Researcher: The target is a sporulation protein from Bacillota: MARKLSPAERASEIFELPLESFAGVPKLTVTGRSYAVVEHHKGLSLYTKERIEVEGSRVRLCISGTDLSLAAMDREVLILRGEILSAEFE

The starting antibody Fv, numbered sequentially along its heavy (H:) and light (L:) chains, is: VH: QVQLVQSGAEVKKPGASVKVSCKASGYTFQGRLLHWVRQAPGQGLEWIGYIDPRDGKAYYNQKFKNRVTMTRDTSTSTAYMELSRLRSEDTAVYYCARQLIIIEDVLTRKLIWGQGTTLTVSS VL: DIQMTQSPSSLSASVGDRVTITCKASQSLDDSYSNNINWYQQKPGKAPKLLIYAVDILESGVPSRFSGSGSGTDFTLTISPVQAEDFATYYCQQFHYSYLTFGAGTKLELK

Backbone model:
């Protein structure tokens, strides 16, 4: 079941553009269930063992799981580890 | 300008309940955790828990989990903390505090405090 | 639950003194992604005022006579030199992820 899209995400579908071409959208890469790389972040709004919320300019990436933690970070990239159960864009 | 404005002082009898409000302005309410902390007269600060305003889920310090309920109303940017079965030991100033996370060279967390709400529990 | 043991519970000082206040955590806080230590000043009838965050970073507008240090389980706030307006109660506060713990406080009084 498709999730509800923001106005910017609907525009990307209509114009057949990659979502990434809208500046400020986080890019999530998940390896297995234990590691995630988040690129293009604008910071964190939430950091708990169960939930990490990453800000973008127009969307927020919400990652849920258990024993979640940062393994590394800089101004562009976050590396997360733990048991990843779900991810949502809002 | 970030502001957390709390409801006024309360006087309650033992066994009653109290509901304290915390109205937020100057930031996106759903984007930050909101904590509740209390301080009994002449005593230290004691963490009660937090609420995530986005989905209304709360985490309670184990000491309070059977007597406290945290809620929020996103349409008014207001958080609430209700404490039930009050005792004289619950006499304290109750603060709300918003969490801010900053990523620079390090990961940092700060609290921005409301003005506090005085609760007196007496017979 | 992480406990923060703050000492001393009170101390007396004169203007111009160097004062050190300590907090000891019940567990190591070496993982700086998960853990922060902050320090607050509180005067009667006021909310706590942030002085130091992330162990040793000075909050904007706070005088440089305040400094923080520490690692592992042991953390300190130093005031040097103490000024007349510094007589207040001081708290350490720990974040573990988004869970909070406070030290019991240190009252700094004029000698």
């Amino acid at each position: 079941m498709a999730r509800k899209l923001s106005p910017a995400e609907r525009a990307s579908e209509i114009f057949e553009l990659p979502l990434e071409s809208f500046a400020g959208v986080p890019k999530l890469t998940v390896t297995g269930r234990s590691y995630a790389v988040v690129e293009h972040h604008k910071g964190l709004s939430l950091y708990t063992k169960e939930r990490i919320e990453v800000e973008g300019s127009r969307v927020r990436l919400c990652i849920s799981g258990t024993d979640l933690s940062l393994a590394a970070m800089d101004r562009e990239v976050l590396i997360l580890r733990g048991e990843i159960l779900s991810a949502e864009f809002e | 300008q970030v502001q957390l404005v709390q409801s006024g002082a309360e006087v309650k009898k033992p066994g009653a309940s109290v509901k304290v409000s915390c109205k937020a302005s100057g930031y996106t309410f759903q984007g930050r955790l909101l904590h509740w902390v209390r301080q009994a007269p002449g005593q230290g600060l004691e963490w009660i828990g937090y609420i995530d305003p986005r989905d209304g889920k709360a985490y309670y310090n184990q000491k309070f989990k059977n007597r406290v309920t945290m809620t929020r109303d996103t349409s008014t940017s207001t958080a609430y903390m209700e404490l039930s079965r009050l005792r004289s030991e619950d006499t304290a100033v109750y603060y709300c505090a918003r969490q801010l996370i900053i990523i620079e060279d390090v990961l940092t967390r700060k609290l921005i405090w409301g003005q506090g709400t005085t609760l007196t529990v007496s017979s | 639950d992480i406990q923060m043991t703050q000492s001393p519970s009170s101390l007396s000082a004169s203007v111009g003194d160097r004062v050190t206040i300590t907090c000891k955590a019940s567990q190591s806080l070496d993982d700086s992604y998960s853990n922060n230590i902050n320090w607050y000043q509180q005067k009667p009838g006021k909310a706590p005022k942030l002085l130091i965050y992330a162990v040793d970073i000075l909050e904007s507008g706070v005088p440089s006579r305040f400094s923080g240090s520490g690692s592992g389980t042991d953390f300190t706030l130093t005031i040097s030199p103490v000024q007349a307006e510094d007589f207040a109660t001081y708290y350490c506060q720990q974040f573990h992820y988004s869970y909070l713990t406070f030290g019991a406080g240190t009252k700094l009084e004029l000698k």

Modeller: Every structure here, and every gain, loss or neutral effect, is a computational estimate rather than a measurement.

Researcher: What happens to binding with I to L at position H:101 and Y to L at position L:33?

Modeller: Predicted binding decreases. In the parent sequence, H:I101 rests on target residues L44, S45 and L46, while L:Y33 covers the target's L70 through M73. The variant cannot be placed reliably, and neither substitution can be blamed alone.

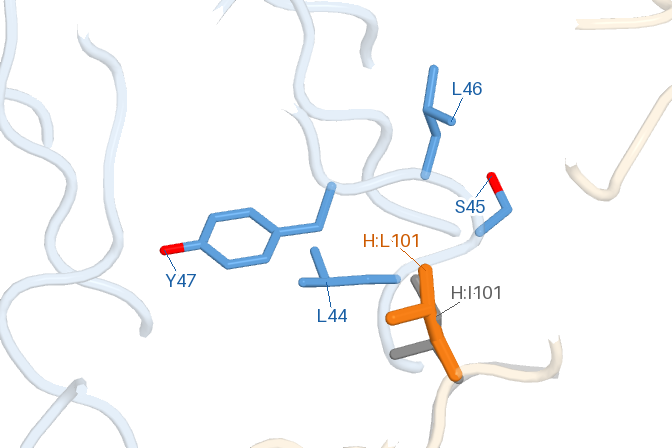
I to L at position H:101 near L44 through Y47, with the old side chain gray, the new orange and target residues blue. Dashes in these pictures mark polar contacts in a single prediction; the text goes by what most predictions agree on, which may be fewer bonds.

Researcher: Is L to Y at position H:107 likely to hurt the interaction?

Modeller: Yes, it is predicted to hurt. The leucine sits against target Y47 and M73. A larger, more polar ring may fit poorly there, though no dependable pose shows this.

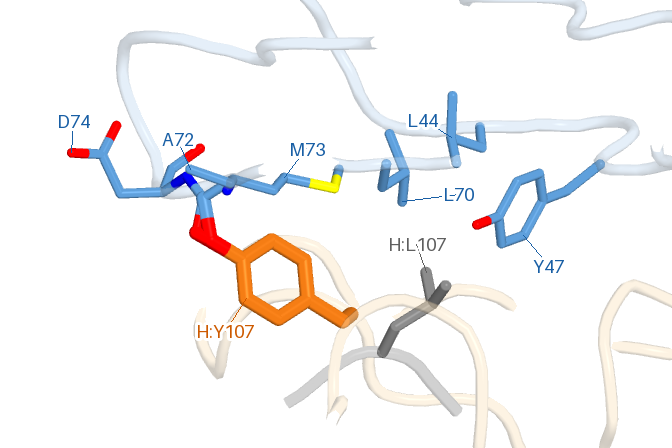
L to Y at position H:107, near target Y47, L70 and M73.

Researcher: Would Y to F at position L:33 make a stronger or weaker candidate?

Modeller: Neither; it is modelled as equivalent, and tyrosine stays. Both rings cover target L70 through M73, suggesting the hydroxyl adds little.

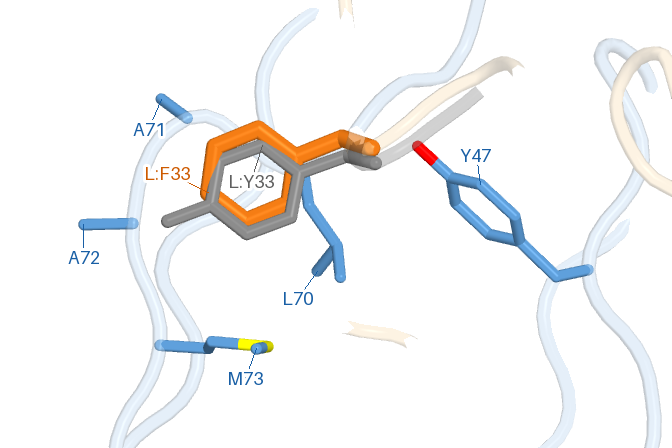
Y to F at position L:33, beside target Y47 and L70 through M73.

Researcher: Suppose I introduce Q to T at position H:30 and R to Y at position H:54. What happens?

Modeller: Binding is expected to fall. H:Q30 only grazes target R60, but H:R54 forms salt bridges with target E53 and E90. Losing that charge is a plausible cause, although the substitutions come together and the variant's placement is uncertain.

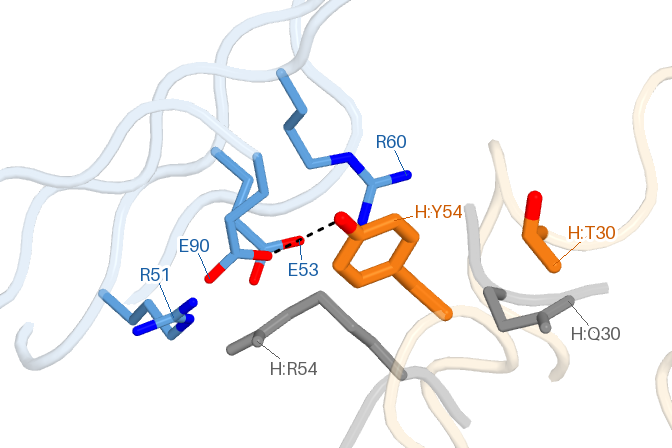
Q to T at position H:30 and R to Y at position H:54, near target E53, R60 and E90.

Researcher: Could Y to I at position L:97 harm binding?

Modeller: No, it is predicted to help, and this becomes the parent sequence. Isoleucine keeps the contacts with target Y47, T48 and K49, giving up S69 and a hydrogen bond to the L68 backbone. Meanwhile H:L33 and H:Y50 reach target T48, and H:L107 reaches L70. The smaller side chain may let neighbouring loops settle closer.

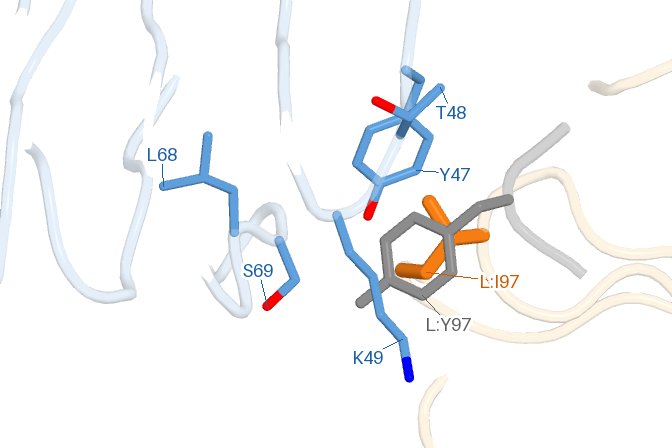
Y to I at position L:97, beside target Y47, T48 and K49.

Researcher: Is a variant with I to Y at position L:97 and Y to P at position L:99 stronger or weaker?

Modeller: Much weaker, by prediction, with no trustworthy pose. It undoes the previous gain and removes the L:Y99 ring from target K49. Proline could also distort the loop.

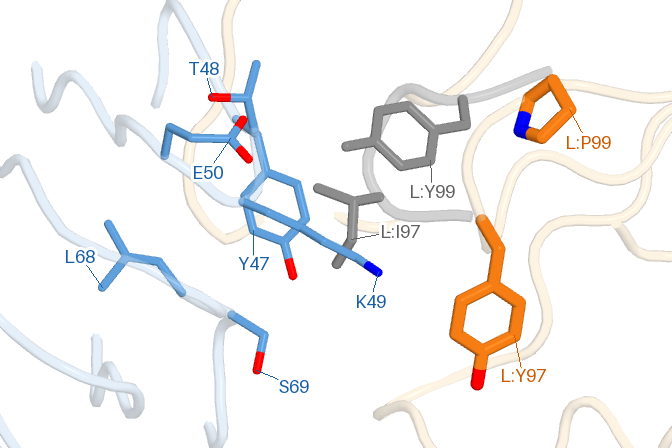
I to Y at position L:97 and Y to P at position L:99, overlaid on the earlier pose near target Y47 through E50.

Researcher: How does binding respond to G to R at position H:31 with D to Y at position H:52?

Modeller: Computed binding increases, and both are carried forward. Glycine only brushes target S45, whereas H:R31 forms salt bridges with E53 and E90 and lies against R60 despite their like charges. H:Y52 keeps the contact with target L46 and replaces a negative charge beside E53 with packing and a hydrogen bond. Both plausibly suit these acidic residues, but their shares are unknown.

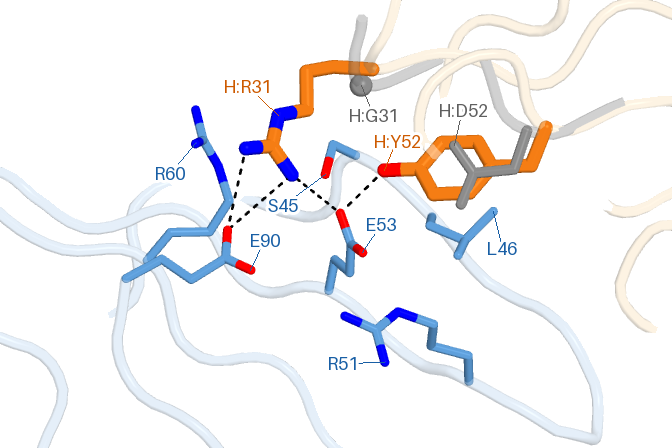
G to R at position H:31 and D to Y at position H:52, near target L46, E53, R60 and E90.

Researcher: Would V to L at position H:106 hurt?

Modeller: Yes, predicted binding weakens. Either residue scarcely meets target M73. Elsewhere, H:R31 trades target E90 for S45 and E55, H:R32 loses S45, and H:I101 loses L44, so the cost may be indirect.

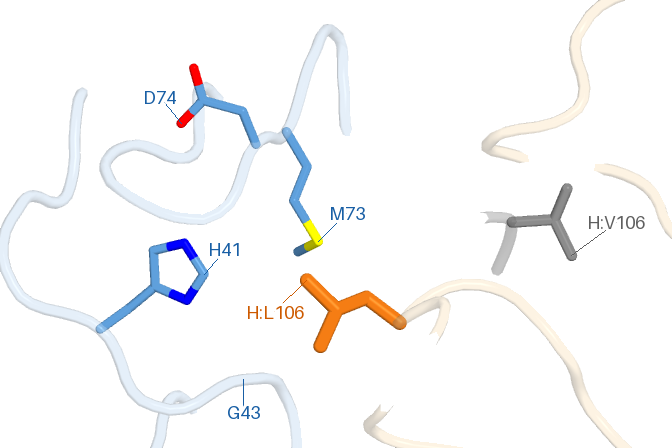
V to L at position H:106 near target M73 and D74, with the old binder overlaid on the new pose.

Researcher: Would R to K at position H:54 with T to I at position H:108 be stronger or weaker?

Modeller: Stronger in the predictions, so both join the parent sequence. Lysine keeps the salt bridges to target E53 and E90 and adds packing on E53, though positive R51 and R60 are close. H:L107 gains target M73, while H:R31 loses its E53 bridge. Neither residue at H:108 touches the target steadily, but an indirect contribution remains possible.

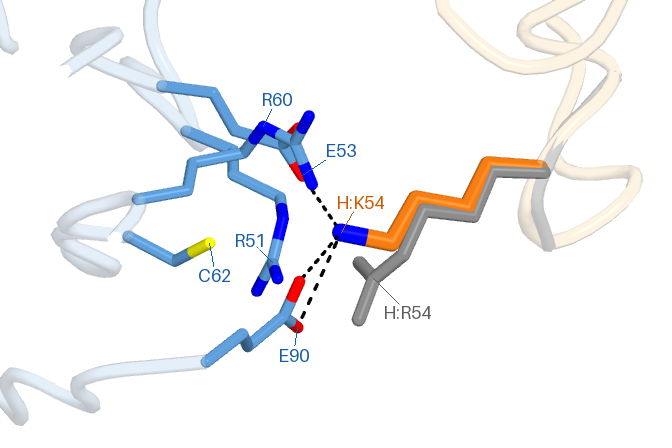
R to K at position H:54, among target R51, E53, R60 and E90.

Researcher: What if I introduce H to Y at position L:96?

Modeller: Predicted binding stays put, and histidine remains. Both rings merely skim target K49. New contacts elsewhere, including a salt bridge from H:D105 to target R75, bring no clear benefit.

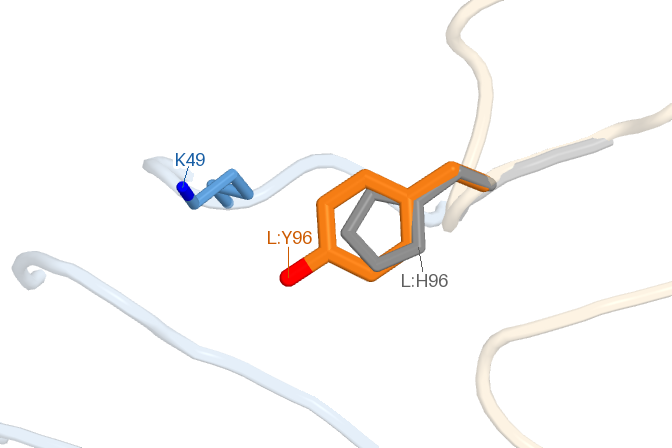
H to Y at position L:96, near target K49.

Researcher: Is Y to W at position H:52 likely to damage the interaction?

Modeller: No, it is expected to stay about the same, so tyrosine is retained. Tryptophan likewise meets target L46 and hydrogen bonds to E53. It gains S45 as H:R32 loses it. Either aromatic donor seems to serve.

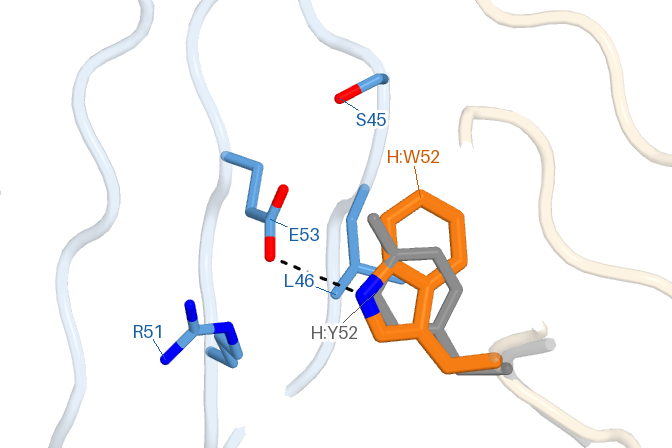
Y to W at position H:52, beside target S45, L46 and E53.

Researcher: Does R to D at position H:32 with V to M at position H:106 give a stronger or weaker candidate?

Modeller: Weaker, as modelled. Aspartate loses arginine's contact with target S45, and methionine, like valine, hardly reaches M73. H:I101 shifts from target L44 and L46 to S45. That lost hydrophobic packing may outweigh gains elsewhere.

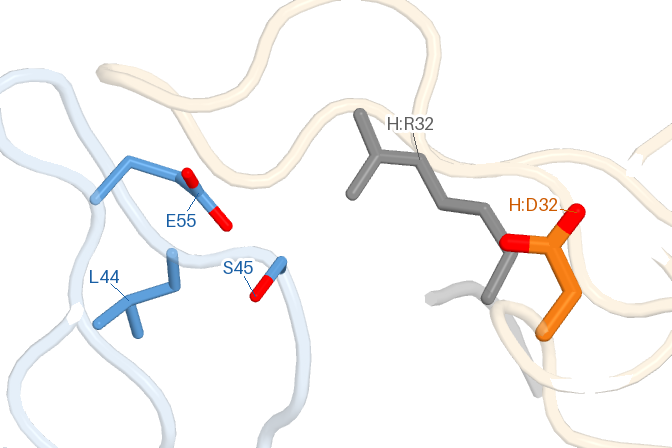
R to D at position H:32, near target L44, S45 and E55.

Researcher: What follows from Y to N at position H:52 plus I to Y at position L:97?

Modeller: Predicted binding drops sharply. The short asparagine loses the ring's packing on target L46 and E53 and its hydrogen bond. L:Y97 recovers its earlier contacts, but H:Y50 leaves target T48 and L:D31 loses its salt bridge to R81. Both substitutions may contribute.

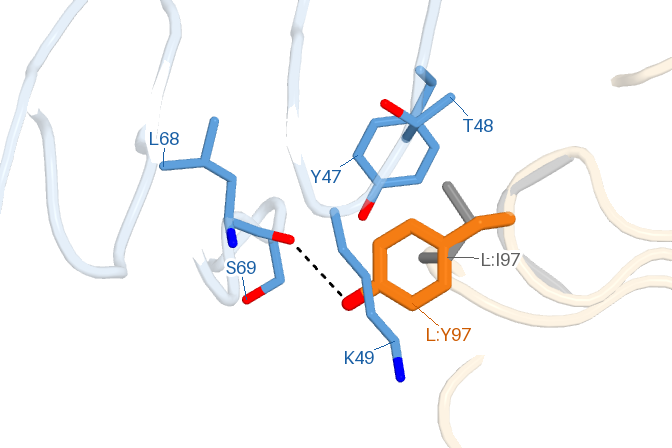
I to Y at position L:97 near target Y47, L68 and S69, with the old binder overlaid on the new pose.

Researcher: Might R to Q at position H:32 with D to Y at position H:105 hurt?

Modeller: Yes, a loss is predicted. H:Y105 packs against and hydrogen bonds to target R75, where aspartate only grazes M73. However, glutamine loses target S45, H:I103 and H:L107 lose M73, and H:L107 also leaves L70. The new contact apparently cannot compensate.

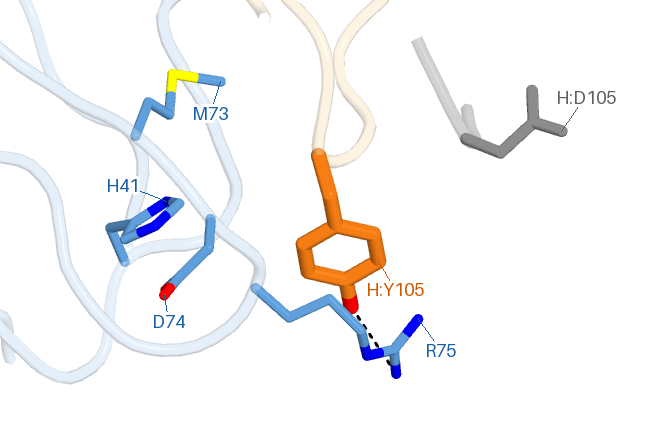
D to Y at position H:105 near target M73 and R75, with the old binder overlaid on the new pose.

Researcher: Is R to E at position H:31 with R to H at position H:32 stronger or weaker?

Modeller: Far weaker, the predictions say. Yet glutamate turns the repulsion with target R60 into a salt bridge, and histidine still touches S45, so the contacts don't explain it. Losing positive charge near the target's glutamates might matter.

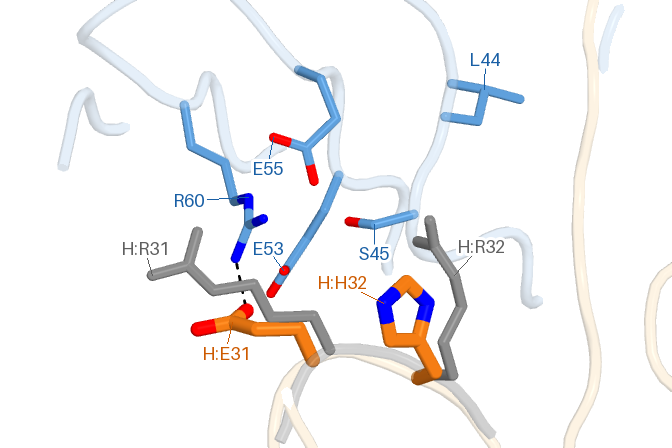
R to E at position H:31 and R to H at position H:32, near target S45, E53, E55 and R60.

Researcher: What happens with R to Y at position H:32 and S to H at position L:34?

Modeller: Computed binding decreases. Tyrosine keeps target S45, while histidine loses serine's faint contacts with Y47, S69 and R81. L:D31 loses its bridge to target R81, L:Y33 its backbone hydrogen bond to Y47, and H:L107 its M73 contact. A disturbed light-chain loop or the missing arginine could be responsible.

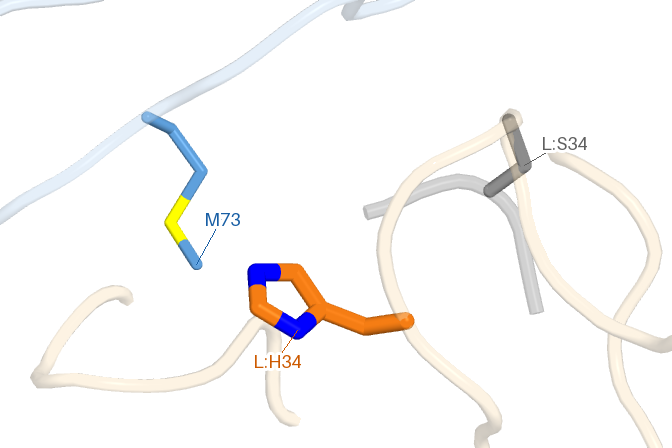
S to H at position L:34 with target M73, the old binder overlaid on the new pose.

Researcher: Which design is best overall?

Modeller: The one carrying H:R31, H:Y52, H:K54, H:I108 and L:I97, which has a confidently modelled interface and far better predicted binding than the start: VH: QVQLVQSGAEVKKPGASVKVSCKASGYTFQRRLLHWVRQAPGQGLEWIGYIYPKDGKAYYNQKFKNRVTMTRDTSTSTAYMELSRLRSEDTAVYYCARQLIIIEDVLIRKLIWGQGTTLTVSS VL: DIQMTQSPSSLSASVGDRVTITCKASQSLDDSYSNNINWYQQKPGKAPKLLIYAVDILESGVPSRFSGSGSGTDFTLTISPVQAEDFATYYCQQFHISYLTFGAGTKLELK

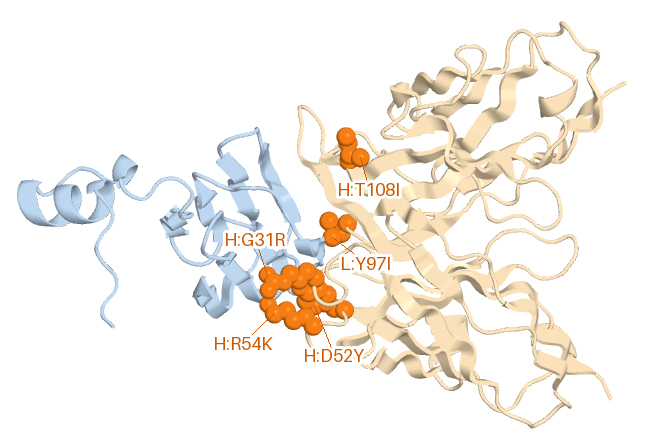
The final complex, target pale blue and binder pale orange, with side chains that differ from the start as orange spheres.

Researcher: What does this target want from a binder?

Modeller: The predictions favor hydrophobic cover over target L44 through T48 and L70 through M73: aliphatic side chains at H:33, H:101, H:103, H:107 and L:97, and a ring at L:33. Around target E53 and E90, they favor an aromatic hydrogen-bond donor at H:52 and positive residues at H:31 and H:54.

They disfavor tyrosine at H:107 or L:97 and leucine at H:106. They also lean toward keeping H:R32 and avoiding proline at L:99 or short polar residues at H:52, though that evidence comes entirely from paired substitutions.